# Substitutions in a nanobody against an HPF/RaiA family protein

The target is an HPF/RaiA family ribosome-associated protein from Burkholderiales.

Target sequence: MQVLFKPRHPQAIDLREMTERRVRFVLRRLGQTIPRAEIQMSDVNGPRGGADKRCQVALHTDGLRPVVVSSAAGDWRTALDDALARAARFLLRLRRRSTDSRRLRQRPIQYEL

Starting nanobody, numbered sequentially along the chain: QVQLQESGGGLVQAGGSLRLSCAASGSDFIFFRMGWYRQAPGKLRELVAAIGFLGYTSYADSVKGRFTISRDNAKNTVYLQMNSLKAEDTAVYYCNARDNGDDGVYDYWGQGTQVTVSS

Predicted complex (target, then binder):
């Protein structure tokens, strides 16, 4: 599995190695094949200031549109944790539905997002 | 539907240790942000410790260095190791599971377990 980390803020750069290691470790143990995960960390606060750290997660799968989820929190680790959990859970639910369709009927599967 | 069952509370002398456990029923435990909260009489419920999907932890300042949260995803269980207990740690401790799903954020709570620290 490839993990691509994109820090859009200088302070997020130090999170690369730990983030890539933890993401790889957790996603491998879900029993799912995810060829690539893209993780982007940014600060979405403008002139107002505040604690809006954003993390966008894109999980790429075989032949499907990627699952993309964004979350914001007071820190990037919390934002990442939330976005990745939601994306992984959504992907697992999609794959279970696709597997069921193949067993019962071979219907075309259409995705949005 | 998530059900949470705390255990491990009790009476302990100051300076002692306790380990709380919270067993979760249902699926999707691994995706939840798990936490321990506490409430003393006449006070608001406060966050003590939390642990997320990736295993990142956070702690209230009052417990840093004394308490450790951990999770065992194979057993659907979260733990709170409490060391160097003080009288001000006396409270009902609640397990929390935060489900941040497609249709909103939902919190599930256990019934609570009493921790009493005597001097």
């Amino acid at each position: 599995m490839q993990v691509l980390f994109k820090p859009r803020h200088p302070q997020a750069i130090d999170l690369r190695e730990m983030t890539e290691r933890r993401v790889r470790f957790v996603l491998r143990r879900l029993g799912q094949t995810i060829p690539r995960a893209e993780i982007q960390m940014s600060d979405v606060n403008g002139p107002r200031g505040g604690a809006d750290k954003r993390c966008q997660v894109a999980l790429h799968t075989d032949g499907l549109r990627p699952v993309v989820v964004s979350s914001a929190a007071g820190d990037w680790r919390t934002a990442l944790d939330d976005a990745l959990a939601r994306a992984a859970r959504f992907l697992l639910r999609l794959r279970r539905r696709s597997t069921d369709s193949r067993r019962l009927r071979q219907r075309p599967i259409q995705y949005e997002l | 539907q998530v059900q949470l069952q705390e255990s491990g509370g009790g009476l302990v002398q100051a300076g002692g240790s306790l380990r709380l456990s919270c067993a979760a029923s249902g699926s999707d435990f691994i995706f939840f942000r798990m936490g321990w909260y506490r409430q003393a009489p006449g006070k608001l419920r406060e966050l003590v410790a939390a642990i997320g999907f990736l295993g990142y932890t956070s702690y209230a300042d009052s417990v840093k260095g004394r308490f450790t949260i951990s999770r065992d995803n194979a057993k659907n269980t979260v733990y709170l190791q409490m060391n160097s207990l003080k009288a001000e740690d006396t409270a009902v401790y609640y397990c929390n599971a935060r489900d941040n799903g497609d249709d909103g954020v939902y919190d599930y709570w256990g019934q609570g377990t009493q921790v009493t620290v005597s001097s």

All structures and outcomes here are computed predictions, and none has been tested experimentally.

## Design 1: I30E+D102G

I30E+D102G seems to diminish predicted affinity sharply. In the starting binder, Ile30 in CDR1 only grazes target Leu30, and Asp102 in CDR3 grazes target Phe90. The variant cannot be placed reliably. A new charge near a leucine may be unfavorable, but such light contacts explain little of the loss.

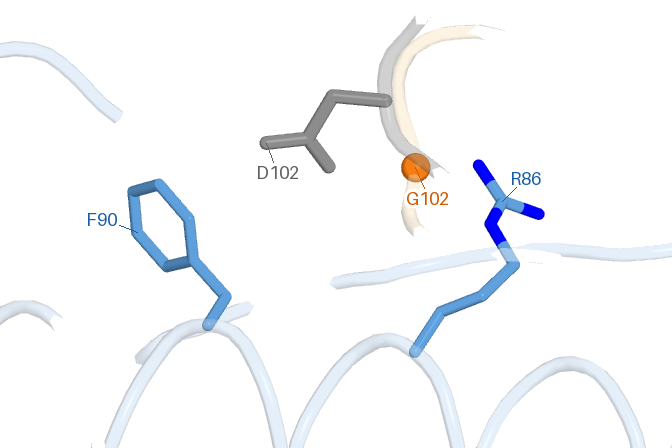
D102G overlaid on the earlier pose, with the old side chain gray, the new residue orange, and target Arg86 and Phe90 blue. Dashes in these pictures mark polar contacts in a single prediction; a bond that most other predictions lack is treated as absent in the text.

## Design 2: N100R+G101D

If the binder undergoes N100R+G101D, the complex is expected to form far less readily. Binder Asn100 originally hydrogen-bonds to target Asp82 and rests against Arg86, while binder Gly101 has no stable contact. No dependable pose emerges afterward. Losing the glycine could restrict CDR3, though neither substitution is isolated.

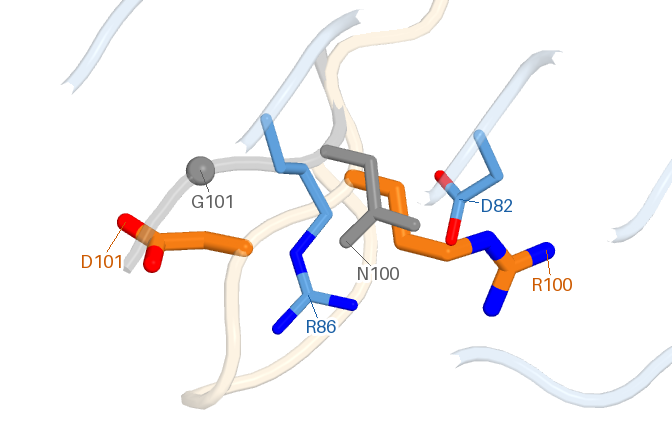
N100R+G101D overlaid on the earlier pose, beside target Asp82 and Arg86.

## Design 3: L54Y+Y56F

The L54Y+Y56F mutant is predicted to be strongly affinity-reducing. Leu54 in the binder's CDR2 sits among target Val23, Val26, Leu80 and Leu84, with backbone hydrogen bonds to target Arg22 and Asp81. Binder Tyr56 lies against target Met18, Arg22 and Arg77. The mutant's placement is uncertain, plausibly because a tyrosine is too bulky and polar for the leucine's hydrophobic site.

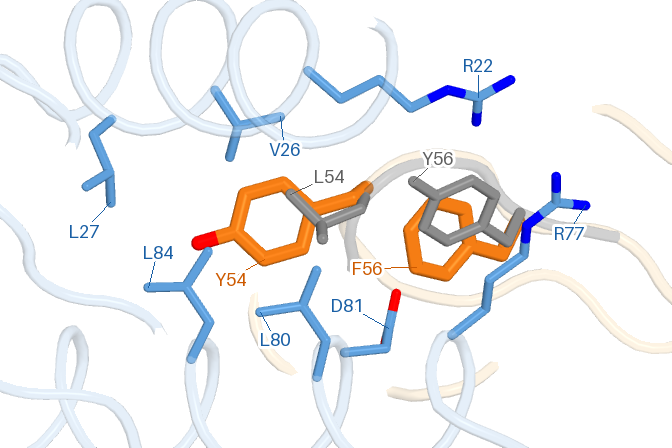
L54Y+Y56F overlaid on the earlier pose, with target Arg22, Val26, Arg77, Leu80 and Leu84.

## Design 4: L54W+Y56H

The computed annotation for L54W+Y56H is strongly affinity-reducing. No reliable contacts replace those of binder Leu54 and Tyr56. Tryptophan is largely hydrophobic, which suggests that size or shape limits position 54, although the smaller, more polar histidine at 56 could also cost packing.

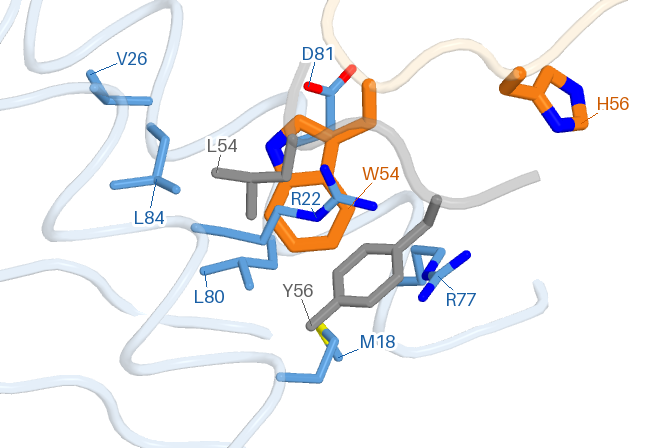
L54W+Y56H with target Met18, Arg22, Val26, Arg77 and Leu84.

## Design 5: Y56Q+D102Q

For Y56Q+D102Q, predicted binding shows a large loss relative to the running best. The binder gives up the ring that meets target Met18, Arg22 and Arg77, and no clear pose results. Flexible glutamine probably covers those long side chains poorly, though the change at the peripheral binder Asp102 may contribute.

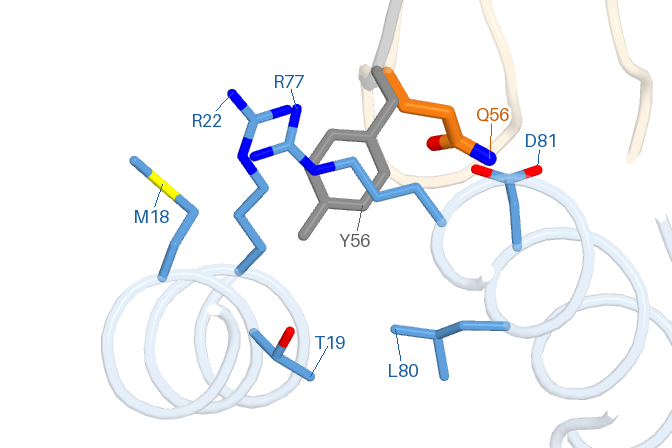
Y56Q overlaid on the earlier pose, near target Met18, Arg22 and Arg77.

## Design 6: N100R+D102G

N100R+D102G appears to cut modelled affinity severely. The hydrogen bond from binder Asn100 to target Asp82 has no trustworthy replacement, since the pose is unresolved. Both substitutions make CDR3 more positive near an arginine-rich helix, so repulsion is possible, but the contacts do not establish a cause.

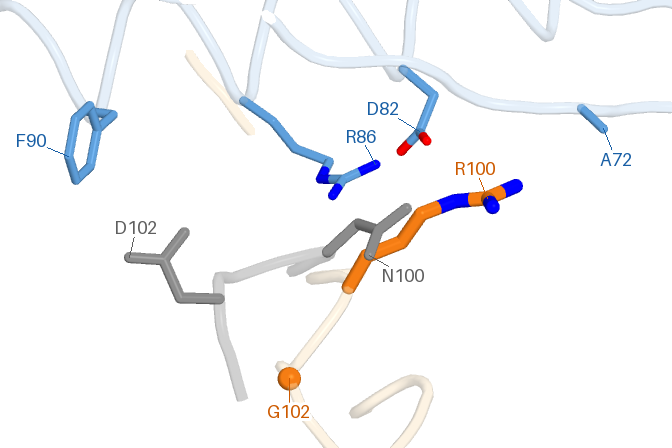
N100R+D102G overlaid on the earlier pose, with target Asp82, Arg86 and Phe90.

## Design 7: D28N+D102V

With D28N+D102V, the complex is predicted to form less readily. In CDR1, Asn28 still leans on target Arg89, but its neutral amide loses the salt bridge that Asp28 makes. Binder Val102 only brushes target arginines.

The pose also shifts. Binder Leu54 reaches target Phe25, and binder Asn100 gains a backbone hydrogen bond to target Arg89. However, binder Phe53 loses its backbone bond to target Asp81, and Leu54 loses its bond to target Arg22 and its contact with Leu80. The salt bridge may therefore help keep the whole binder in register.

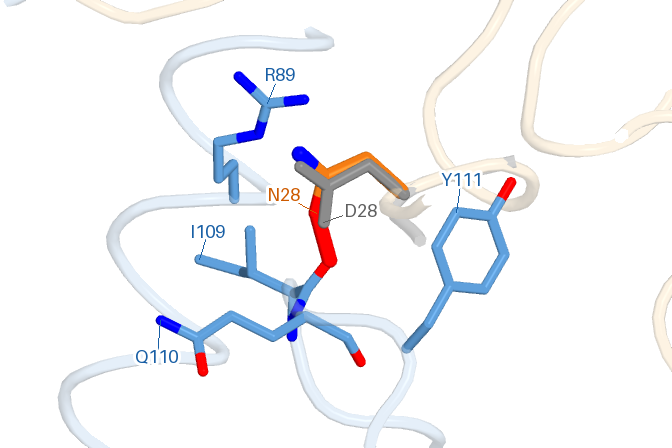
D28N with the old binder overlaid on the new pose, near target Arg89, Ile109, Gln110 and Tyr111.

## Design 8: F31I+G55I

The prediction classes F31I+G55I as strongly affinity-reducing. Binder Phe31 in CDR1 covers target Leu30, Ala85, Ala88, Arg89 and Leu92, while Gly55 in CDR2 skims target Arg22 and Asp81. The variant has no convincing pose. Isoleucine may cover too little of the ring's patch at 31, or strain the loop at 55.

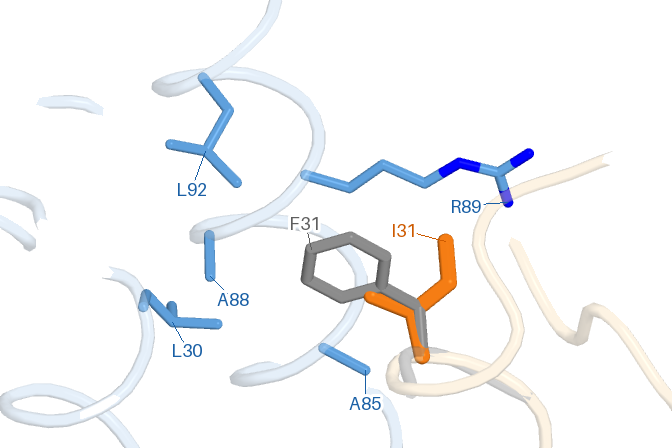
F31I overlaid on the earlier pose, among target Leu30, Ala85, Ala88, Arg89 and Leu92.

## Design 9: G55L+D102G

G55L+D102G is annotated as affinity-enhancing in the prediction and replaces the start as the running best. Binder Leu55 makes a backbone hydrogen bond to target Arg22, which the glycine hardly reaches, and binder Phe53 gains contact with target Leu27. Binder Gly102 has no lasting contact. The gains lie in CDR2, suggesting that leucine seats this loop better, but the two substitutions share the credit.

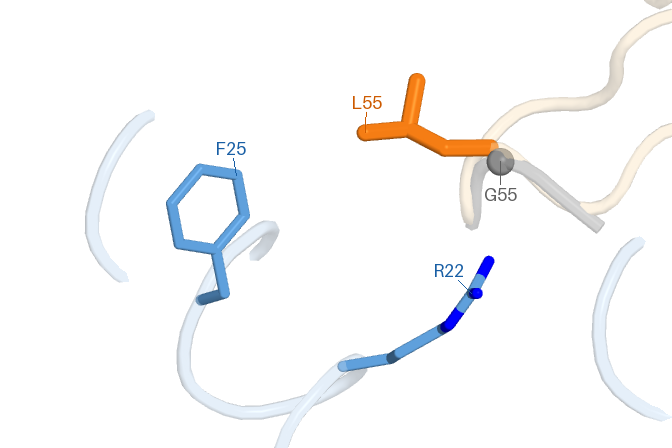
G55L beside target Arg22 and Phe25.

## Design 10: F32L+F53Y

Computed binding for F32L+F53Y falls far below the running best. Binder Phe32 only skims target Arg89, whereas binder Phe53 nestles among target Val26, Leu27, Leu84, Ala85 and Ala88. The variant cannot be positioned with confidence. Burying a hydroxyl in that nonpolar patch is a likely cost.

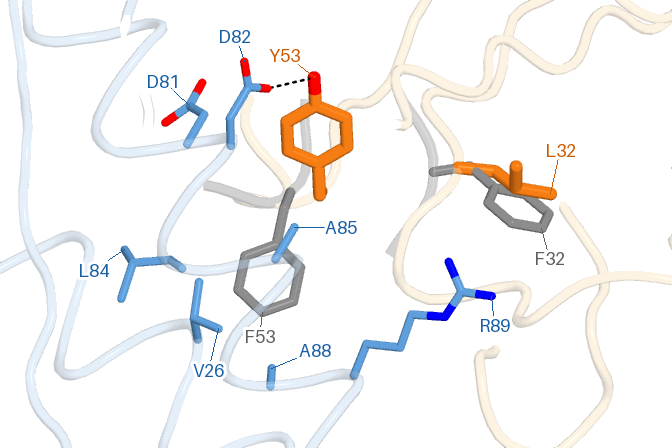
F32L+F53Y with target Val26, Leu84, Ala85, Ala88 and Arg89.

## Design 11: L55V+G101A

L55V+G101A seems to weaken predicted affinity greatly. Beforehand, binder Leu55 bonds through the backbone to target Arg22, and binder Gly101 grazes target Arg89 and Arg93. Afterward, the pose is uncertain. Valine, like isoleucine, branches close to the backbone and may distort CDR2, or CDR3 may need glycine's flexibility.

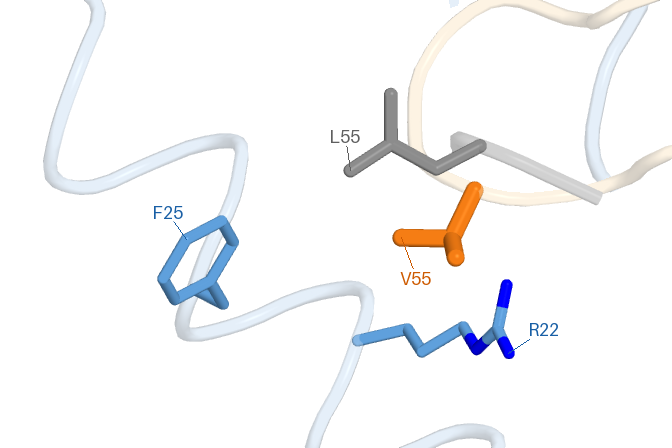
L55V overlaid on the earlier pose, beside target Arg22 and Phe25.

## Design 12: D28S+G101A

If the binder takes on D28S+G101A, the complex is expected to form much less readily. Serine cannot reproduce the salt bridge from binder Asp28 to target Arg89, and no reliable arrangement is found. G101A also appears in the previous loss, so either substitution could be responsible.

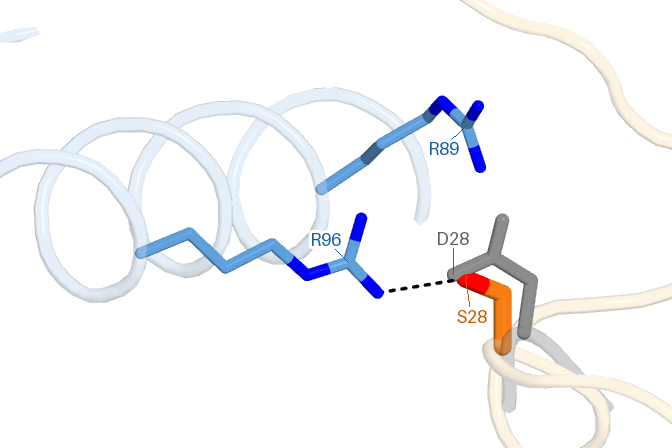
D28S with target Arg89 and Arg96.

## Design 13: D28E+G104T

The D28E+G104T mutant is predicted to be about affinity-neutral and is not carried forward. Binder Glu28 keeps the salt bridge to target Arg89 and adds one to Arg93, while binder position 104 makes no stable contact either way. The extra bridge brings no evident gain, perhaps because water competes for surface charges.

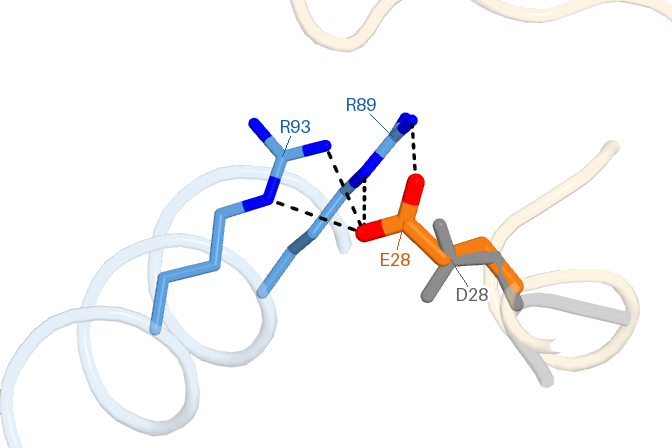
D28E with target Arg89 and Arg93.

## Design 14: F53L+N100D

The predicted annotation for F53L+N100D is strongly affinity-reducing. With no dependable new pose, the old contacts are the only guide. Leucine may underfill the hydrophobic site of binder Phe53, and aspartate at 100 would put a negative charge where the asparagine hydrogen-bonds to target Asp82.

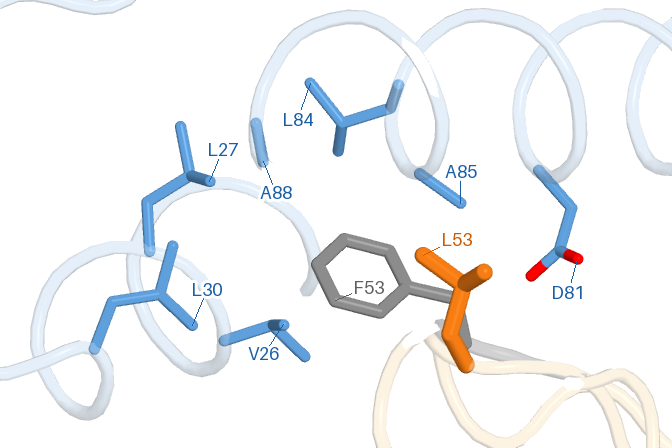
F53L overlaid on the earlier pose, among target Val26, Leu27, Leu84, Ala85 and Ala88.

## Design 15: F32Y+N100Y

For F32Y+N100Y, modelled binding shows a loss relative to the running best. Binder Tyr32 still only brushes target Arg89. Binder Tyr100 lies against target Asp82 and Arg86 but lacks the asparagine's hydrogen bond. Elsewhere, binder Phe53 loses target Leu27, while binder Asp28 gains a salt bridge to target Arg93. The lost contacts apparently outweigh the new ones.

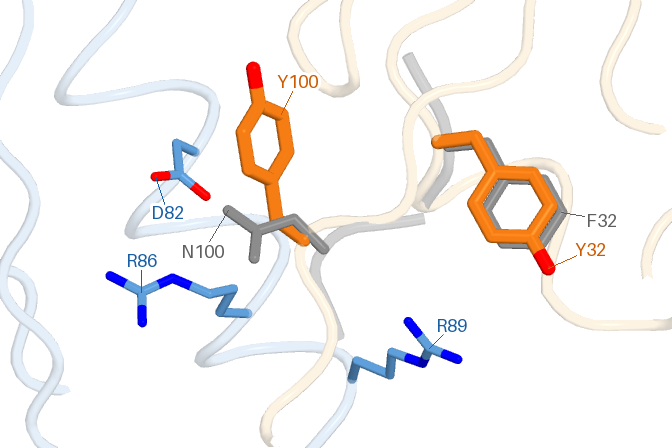
F32Y+N100Y with target Asp82, Arg86 and Arg89.

## Design 16: Y56F+N100R

Y56F+N100R seems to enhance predicted affinity, and both substitutions join the running best. Binder Phe56 keeps the contacts with target Met18, Arg22 and Arg77 and adds Leu80, which suits a less polar ring. Binder Arg100 trades the hydrogen bond to target Asp82 for a salt bridge and rests against target Arg86.

Both substitutions appear in earlier large losses. For Y56F, that points toward its partner L54Y. N100R fares badly in design 6 even alongside D102G, so its value probably depends on the CDR2 changes present here.

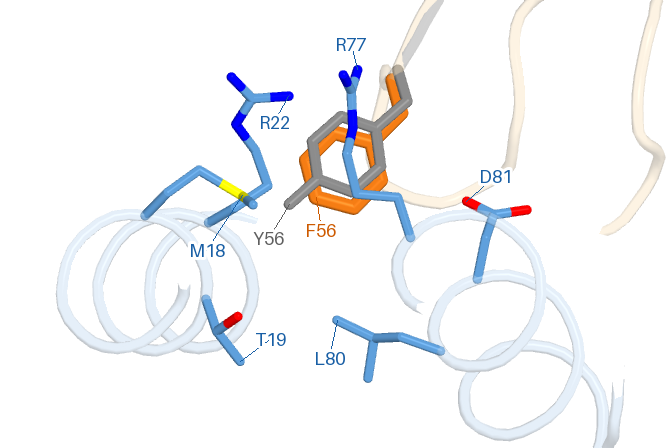
Y56F with target Met18, Arg22, Arg77 and Leu80.

## Design 17: F56Y+G101D

After F56Y+G101D, the complex is predicted to form far less readily. Binder Phe56 touches target Leu80 and binder Gly101 grazes target Arg89 beforehand, but the variant has no settled pose. Because tyrosine at 56 is tolerated in earlier designs, G101D is the likelier cause.

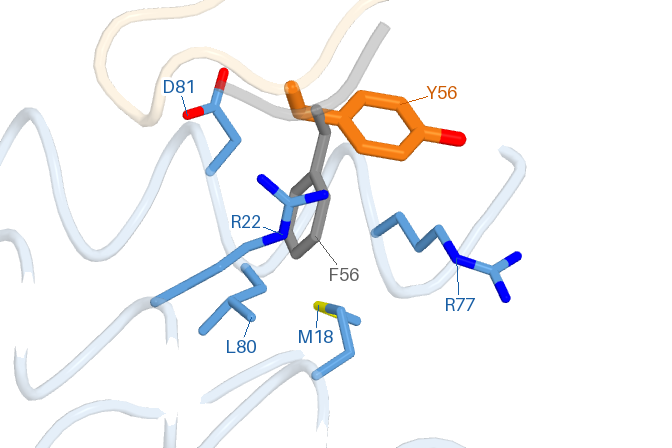
F56Y with target Met18, Arg22, Arg77, Leu80 and Asp81.

## The overall best and what the predictions favor

Design 16, carrying G55L+Y56F+N100R+D102G, is the overall best. It is predicted to bind far better than the start, with moderate confidence in the modelled interface.

Final sequence: QVQLQESGGGLVQAGGSLRLSCAASGSDFIFFRMGWYRQAPGKLRELVAAIGFLLFTSYADSVKGRFTISRDNAKNTVYLQMNSLKAEDTAVYYCNARDRGGDGVYDYWGQGTQVTVSS

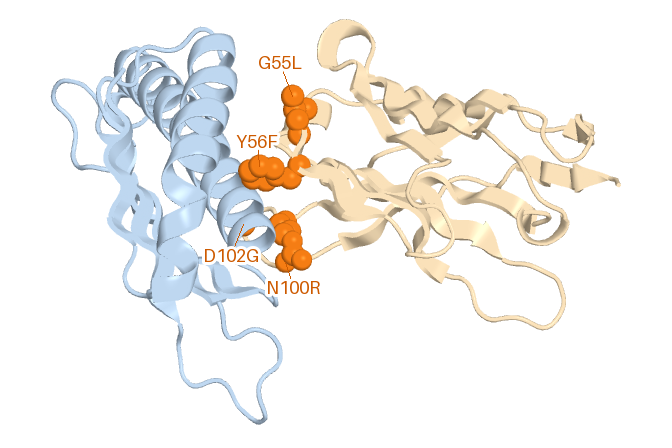
The final complex, with the target pale blue, the binder pale orange and side chains that differ from the start as orange spheres.

The predictions favor a hydrophobic center against the target's helices, made of binder Phe31, Phe53, Leu54 and Phe56, with CDR2 backbone hydrogen bonds to target Arg22 and Asp81. Around it they favor complementary charges. An acid at binder position 28 joins binder Asp99 in pairing with target Arg89, and binder Arg100 pairs with target Asp82 when the binder also has Leu55, Phe56 and Gly102.

In the binder, they disfavor large rings at 54, aliphatic replacements at 31 or 53, a hydroxyl at 53, glutamine or histidine at 56, and beta-branching at 55. They also disfavor a neutral residue at 28, aspartate or tyrosine at 100, and replacing Gly101. Every design changes two residues at once, so each of these preferences remains an inference.